How does a small protein grip a surface that mixes grease with charge? The target here, a VOC family protein from a Dehalococcoidia bacterium, offers a site rich in methionine, isoleucine and proline, interrupted by acidic and polar side chains. Covering nonpolar groups is favorable, while burying polar ones without a partner is costly.

The target's sequence: MPQPVVHFEISAKDRAKITDFYSQLFGWQVNADNPMNYGLASTKDGELGIDGGIYQQQDENDTPGVRVYAQVDDAAAYLAKAQELGGTPVQEAMEIPGMGIIIGMFLDPEGNRFGVIQPLHGHG

The starting design, an 85-residue minibinder: MIAALELKDGLYLLAVEANGRYAIGKAPREIAERFLREYRRRYPDDLSDEEFEEVARFVREEAGDTASELTAKQYRAVFIAVLVR

Modelled complex:
């Protein structure tokens, strides 16, 4: 079974400018009223589409760009498999307590950043 | 900083951040509204360590098993969960 893409992120050098760009272009509603100013971009139309985030680049290694997250049943296993296939894990599988997910990131063989999200049952 | 965000299941994420510390929990809308009314207005800017502990205690008491103190890395990832879950 293919692993579906369920989330996107845009890493920005200037989060406010990029938020304004996409709000004007696509009409996205973006809410960054939180301690990290993470822009929660609501783009879904009913069941159509995916939601995403627009956030301020955290350091020079967090290169500006668009990345996506695939939902998987075992984030650590997929990071290990990505490495076997020529990729490079860059964030180990990390549980987010209270939120019921594990998140990880890797670079594919050409250096594109790609995330994995493992939902955990019973959290919620 | 103190915030509350609506989740897809109708619950609210309560969040408080100060001095490199991050606490979260999930609560019903009525509790989230009280959280913002009592604490966000009272502490609109930076919180002292003592003020953080006060707000974090409210979160633990109201959110029960969903309450957690997170690293900065984990906290950034919370917002992904808000949209996916």
């Amino acid at each position: 079974m293919p692993q579906p893409v369920v989330h996107f992120e845009i890493s920005a050098k200037d989060r406010a400018k990029i938020t304004d760009f996409y709000s004007q272009l696509f009409g996205w509603q973006v809410n960054a009223d939180n301690p990290m100013n993470y822009g929660l971009a609501s783009t879904k139309d009913g069941e159509l589409g995916i939601d995403g985030g627009i956030y301020q680049q955290q350091d020079e290694n967090d290169t500006p760009g668009v990345r996506v997250y695939a939902q998987v049943d075992d984030a650590a296993a997929y990071l290990a498999k990505a490495q076997e296939l020529g990729g490079t894990p860059v964030q180990e599988a990390m549980e987010i307590p209270g939120m019921g997910i594990i998140i990880g990131m890797f670079l594919d063989p050409e250096g594109n950043r790609f995330g994995v999200i493992q939902p955990l049952h019973g959290h919620g | 900083m103190i915030a509350a965000l609506e989740l897809k299941d109708g619950l609210y994420l309560l969040a408080v951040e100060a001095n490199g510390r991050y606490a979260i929990g999930k609560a019903p809308r009525e509790i989230a509204e009280r959280f913002l009314r009592e604490y966000r207005r009272r502490y609109p800017d930076d919180l002292s360590d003592e003020e953080f502990e006060e707000v974090a205690r409210f979160v633990r008491e109201e959110a029960g098993d969903t309450a957690s103190e997170l690293t900065a890395k984990q906290y950034r990832a919370v917002f992904i969960a808000v949209l996916v879950r």

The binder lays its third helix across the site, with its strands touching the flanking loops. Each candidate mutates the working design, the best binder so far. Nothing here is measured: every structure and every outcome is a computed prediction.

## Position 78

Take V78→N, where the helix's valine rests against the target's M99. What does it do to predicted affinity?

It leaves it about unchanged. Asparagine still touches M99 and also reaches the target's I96, so this spot seems to tolerate a small polar group. We keep valine.

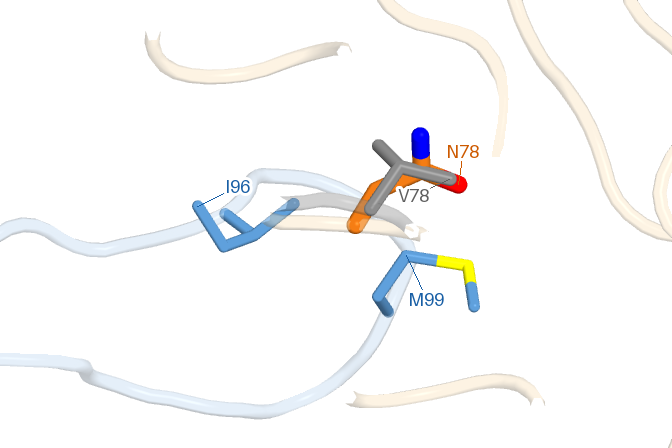
V78→N beside the target's I96 and M99, with the old side chain gray, the new one orange and target residues blue. Each close-up shows one of several predicted models, with close polar atoms joined by dashes; a bond that most other predictions lack is treated as absent in the text.

## Position 1

The first strand's methionine lies on the target's N34 and P35. Is M1→F an improvement?

No, it is a predicted step backward, with no reliable binding pose. A rigid ring may fit this loop less easily than a flexible chain.

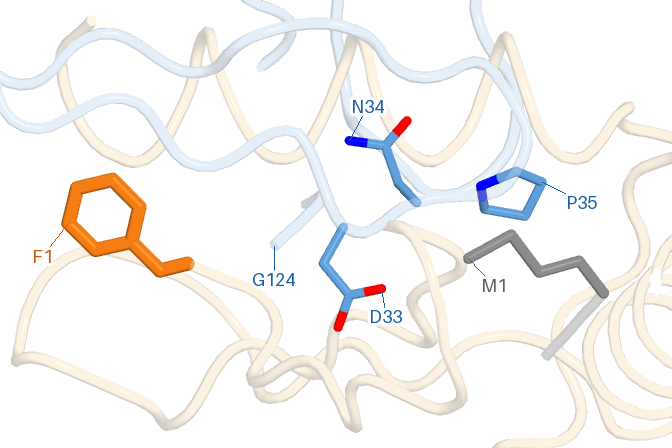
M1→F, overlaid on the earlier pose, near the target's D33, N34 and P35.

## Positions 13, 26 and 79

The binder's L13 and K26 touch the target's M99, and K26 hydrogen-bonds to its G124 backbone. The binder's F79 covers the target's N34, M36, Y38 and L40. Does L13→Q + K26→I + F79→I make a weaker or stronger partner?

Weaker, the prediction says, and its placement is uncertain. Both flanks change together, so we cannot blame any one mutation.

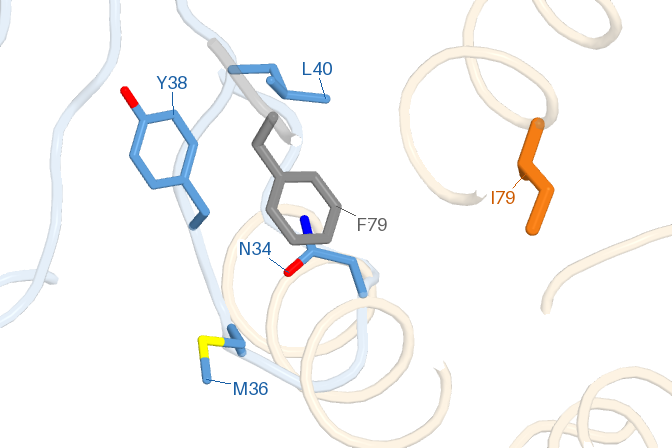
F79→I, overlaid on the earlier pose, near the target's N34, M36, Y38 and L40.

## Positions 17, 40 and 79

Now try E17→Q + R40→M + F79→N. The glutamate touches the target's P35, the arginine forms a salt bridge with its D33, and the phenylalanine sits as before. What happens to affinity?

It is predicted to hold about level. Glutamine keeps P35, methionine finds no lasting contact, and asparagine retains only Y38. The contacts do not explain why these losses cost so little, and the working design stays.

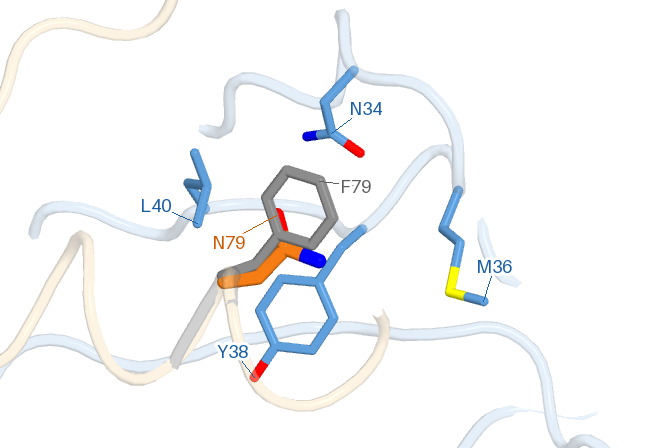
F79→N with the target's N34, M36, Y38 and L40.

## Position 70

The fourth strand's leucine leans on the target's P97. Does L70→Y improve on the working design?

No, it is computed to be on par. Tyrosine adds the target's I96 and a hydrogen bond to the P97 backbone, but that bond may merely replace one with water. Leucine remains.

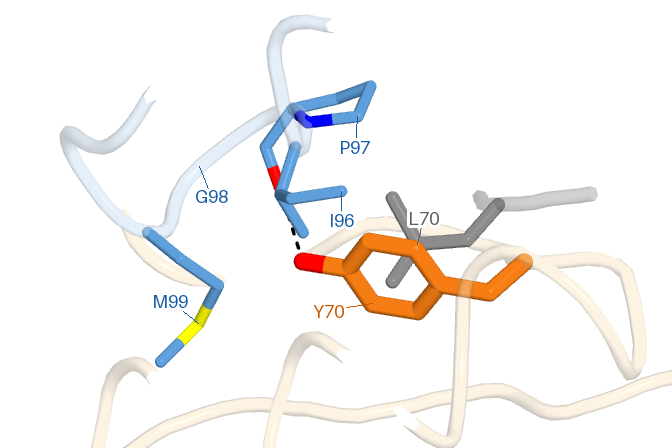
L70→Y beside the target's I96 through M99.

## Position 80

The helix's isoleucine sits among the target's H7, E9, Y69 and I103. Is I80→S a weaker or stronger partner?

Weaker, as modelled, with no dependable pose. Serine is probably too small and polar to fill this central space.

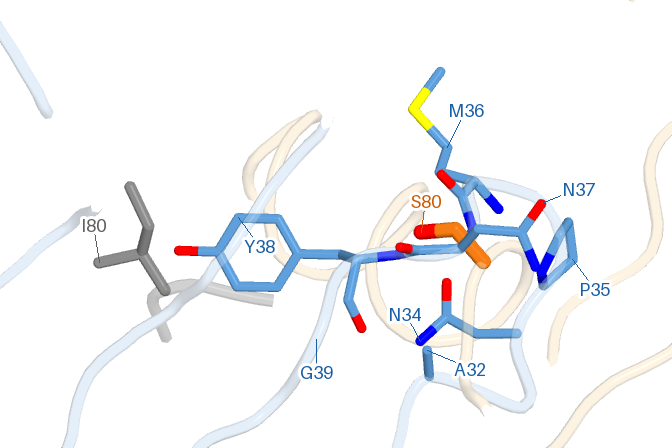
I80→S, overlaid on the earlier pose, with the target's A32 through G39.

## Position 11

This leucine in the second strand makes no steady contact with the target. What does L11→P do to affinity?

It lowers it in the prediction, and the docking becomes doubtful. Proline lacks the backbone NH that strands use to pair, so the damage plausibly lies in the binder's own fold.

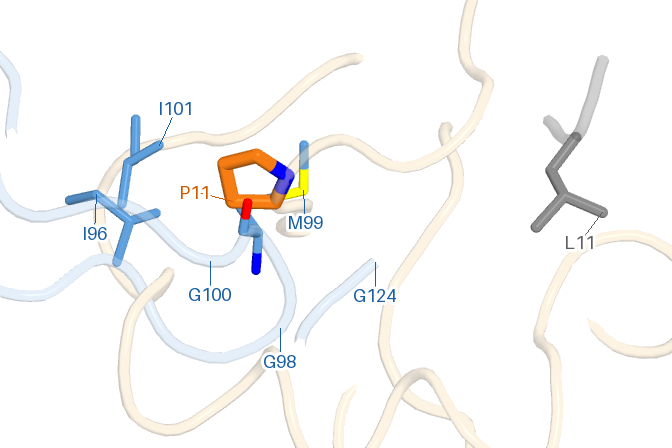
L11→P, overlaid on the earlier pose, with the target's I96 and G98 through I101.

## Positions 70, 77 and 81

In L70→M + A77→V + A81→L, the old residues touch, respectively, the target's P97, its I96, and its M99 and I101. Is this an improvement?

No, predicted binding slips, and no convincing pose emerges. Leucine could crowd position 81, or branched valine could suit the helix poorly; the candidate cannot separate these possibilities.

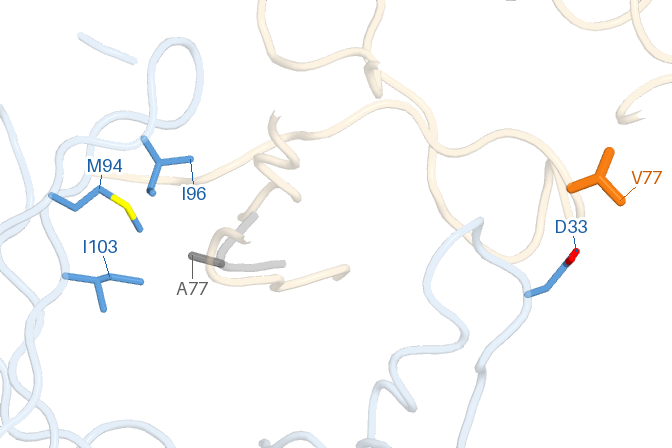
A77→V, overlaid on the earlier pose, near the target's M94, I96 and I103.

## Position 74

The helix's glutamine lies against the target's M94 and I96 and hydrogen-bonds to the backbone of E95. Will Q74→L bind more weakly or more strongly?

More weakly, by prediction, though we cannot trust its position. Leucine suits the greasy neighbors but offers nothing to the exposed backbone, which may account for the loss.

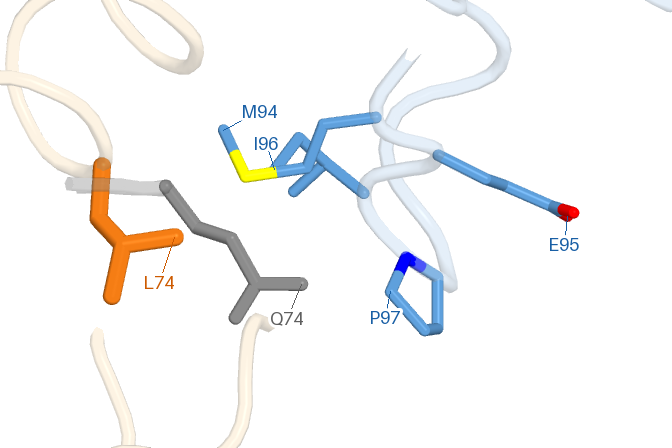
Q74→L beside the target's M94 through P97.

## Position 75

Next door, the binder's tyrosine covers the target's P35 and M36. How does Y75→L affect affinity?

Hardly at all, in the model. Leucine only grazes those two residues, suggesting that the ring contributes little. We leave tyrosine in place.

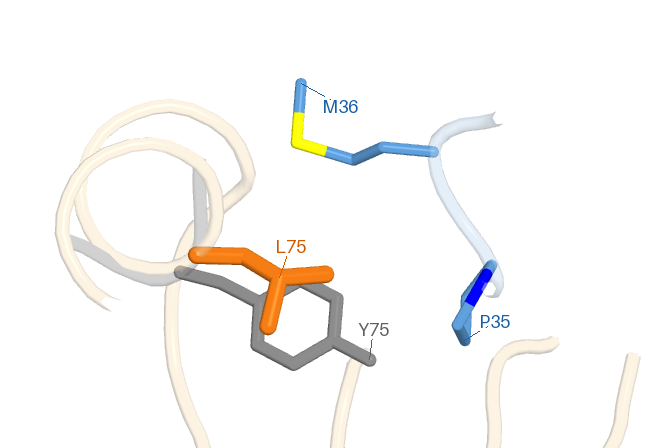
Y75→L with the target's P35 and M36.

## Position 83

Near the helix's end, leucine meets the target's H7, L40, D51 and G52. Is L83→A an improvement?

Yes, a predicted improvement, and it becomes the working design. Alanine just brushes H7, L40 and D51, so added contact here is not the explanation. Perhaps leucine crowds the site or screens the charged D51 from water.

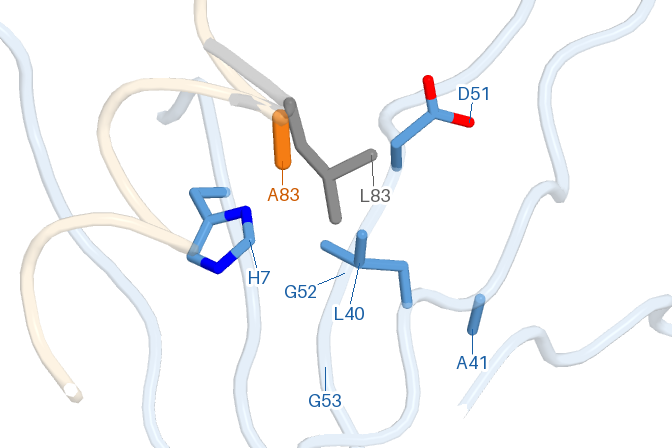
L83→A near the target's H7, L40, D51 and G52.

## Positions 22, 68 and 70

The binder's Y22 touches the target's M36, while its S68 and L70 touch the target's P97. Is Y22→Q + S68→Y + L70→K weaker or stronger?

Much weaker, the computation suggests, with no credible pose. Polar groups replace two packing side chains while a large ring replaces serine, and any of these could be responsible.

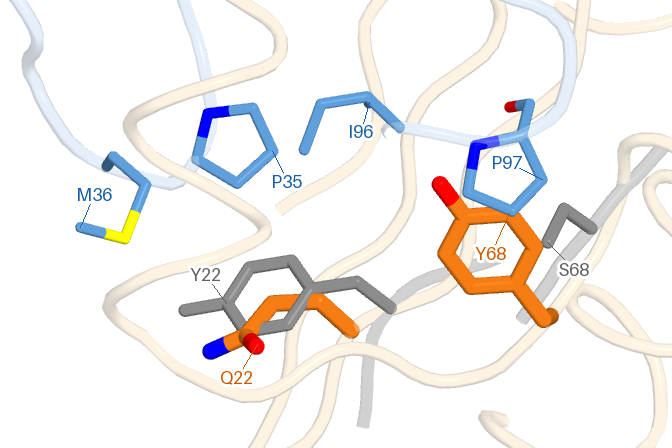
S68→Y and Y22→Q with the target's P35, M36, I96 and P97.

## Position 85

The terminal arginine now only skims the target's I101 and P119. What does R85→F do to affinity?

It raises predicted affinity, and we carry it forward. The ring settles against the target's Q71, I101, I117 and P119. This mostly nonpolar patch presumably prefers a flat hydrocarbon face to a mobile, charged chain.

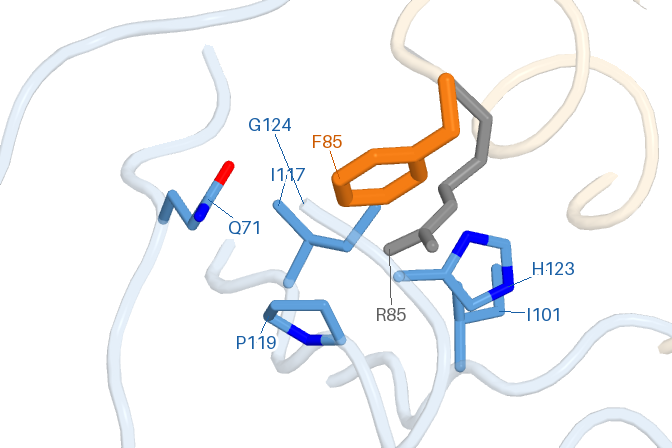
R85→F with the target's Q71, I101, I117 and P119.

## Positions 68, 74 and 81

Consider S68→K + Q74→R + A81→L. Serine touches the target's P97, glutamine its M94 and I96, and alanine its M99 and I101. Does this improve matters?

No, it is a large predicted step backward, and the pose is unresolved. Two new positive charges beside nonpolar residues may be unwelcome. Leucine at 81 again appears in a losing combination, which is suspicious but not proof.

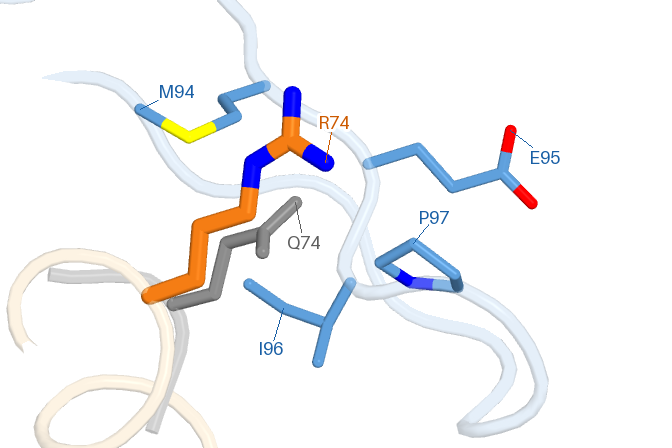
Q74→R beside the target's M94 through P97.

## Positions 68, 75 and 77

For S68→V + Y75→M + A77→F, recall that serine touches the target's P97, tyrosine its P35 and M36, and alanine its I96. Weaker or stronger?

Much stronger, as predicted, and all three mutations join the working design. Valine keeps P97, methionine keeps M36, and phenylalanine spreads across the target's Q91, M94, I96 and I103. Filling that largely greasy space is an attractive explanation, but no candidate isolates the ring's share.

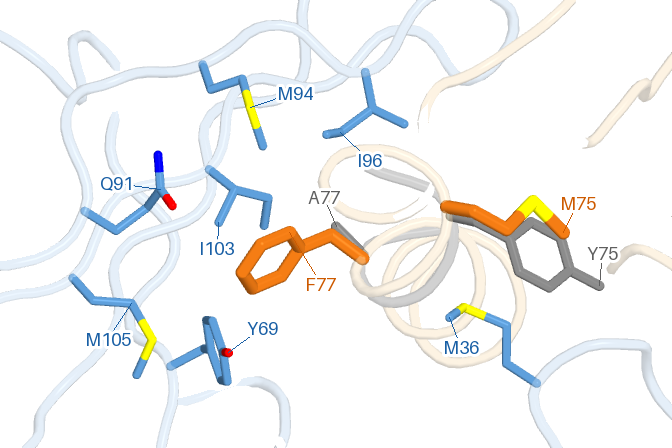
A77→F and Y75→M with the target's M36, Q91, M94, I96 and I103.

## Position 79

The binder's phenylalanine now contacts the target's N34, M36 and Y38. What does F79→V do to affinity?

It lowers it, by computation. Valine loses M36, and elsewhere the binder's K8 loses its salt bridge to the target's D51, and its R76 a hydrogen bond to the target's Y55. The helix may be seated differently. Size alone is not the answer, since asparagine was tolerated here in an earlier combination.

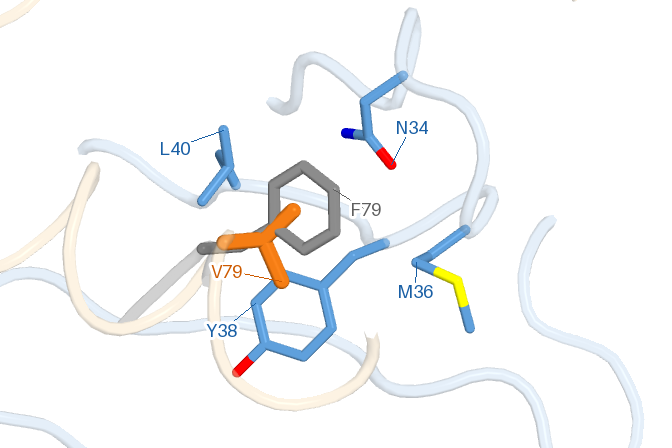
F79→V with the target's N34, M36, Y38 and L40.

## Positions 22, 79 and 85

Y22→T + F79→V + F85→R replaces three rings. The first covers the target's P35 and M36, the second its N34, M36 and Y38, and the third its Q71, I101, I117 and P119. Is it an improvement?

No, predicted binding falls sharply. Threonine loses steady contact, although valine keeps the old neighbors and adds the target's L40. Arginine hydrogen-bonds to the target's M99 backbone but retains only I101 of its patch. The drop fits the earlier single mutations at 79 and 85, while threonine's share is unknown.

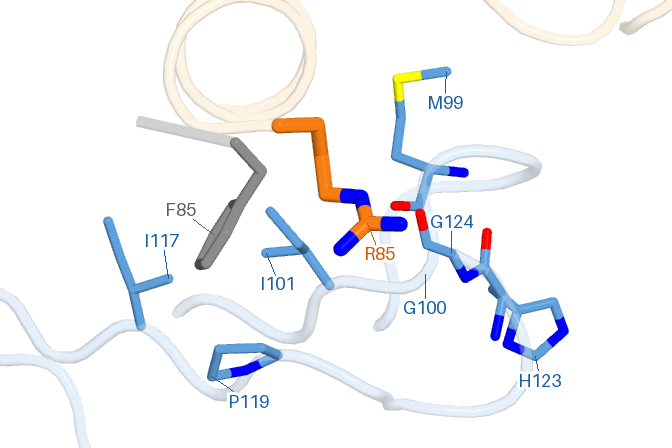
F85→R near the target's M99, I101, I117 and P119.

## Positions 13, 22 and 26

The binder's L13 rests on the target's M99, its Y22 on P35 and M36, and its K26 lightly on G98 and M99. Is L13→E + Y22→F + K26→E a weaker or stronger partner?

Far weaker, the model says, without a trustworthy pose. Two carboxylates near a methionine, and potentially near each other, look more disruptive than a lost hydroxyl, though none is tested alone.

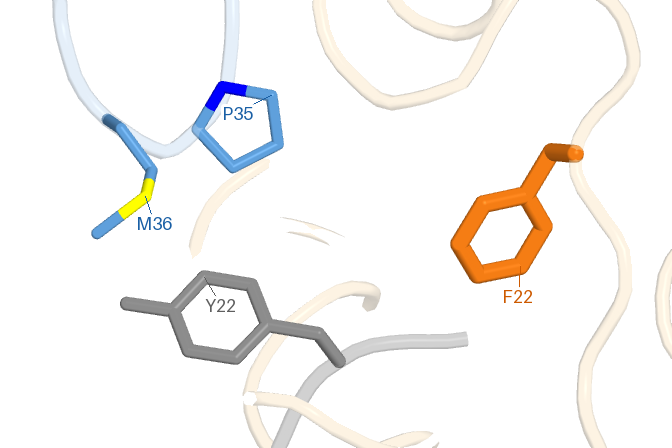
Y22→F, overlaid on the earlier pose, with the target's P35 and M36.

## Position 72

This alanine in the helix scarcely reaches the target's M36. What does A72→G do to affinity?

It leaves the prediction about where it was. Glycine makes the same faint contact, so the methyl group seems to matter little. Alanine stays.

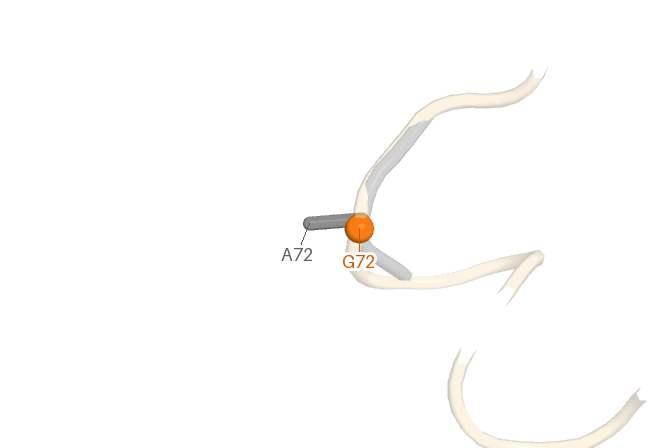
A72→G, with no target residue close enough to be drawn.

## What the target wants

The best design carries S68→V + Y75→M + A77→F + L83→A + R85→F. It has a confidently modelled interface and is predicted to bind far better than the start.

Its sequence: MIAALELKDGLYLLAVEANGRYAIGKAPREIAERFLREYRRRYPDDLSDEEFEEVARFVREEAGDTAVELTAKQMRFVFIAVAVF

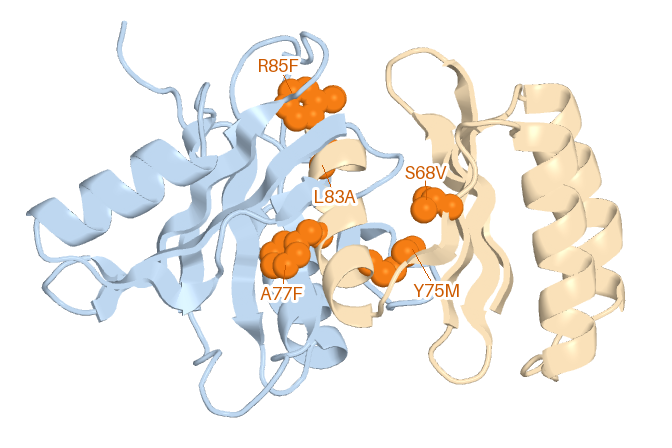
The final complex, with the target pale blue, the binder pale orange and side chains that differ from the start as orange spheres.

The predictions favor an interface carried by the third helix and the residue just beyond it. They favor isoleucine over serine at binder position 80, against the target's H7, E9 and Y69, and an aromatic ring at 85, on its I101, I117 and P119. Phenylalanine at 77, with valine at 68 and methionine at 75, gives the largest gain as a group. Phenylalanine beats valine at 79, while 83 does better small.

Polar residues have their place too. Glutamine is preferred to leucine at 74, and the final model retains salt bridges from the binder's K8, R40 and R76 to the target's D51, D33 and E9, though their individual worth is untested. Positions 70, 72, 75 and 78 each accept a substitution with little effect.

The predictions discourage phenylalanine at 1 and proline in the strand at 11. More tentatively, since the evidence comes from combinations, they discourage leucine at 81 and new charges facing the target's greasy stretch from M94 to M99.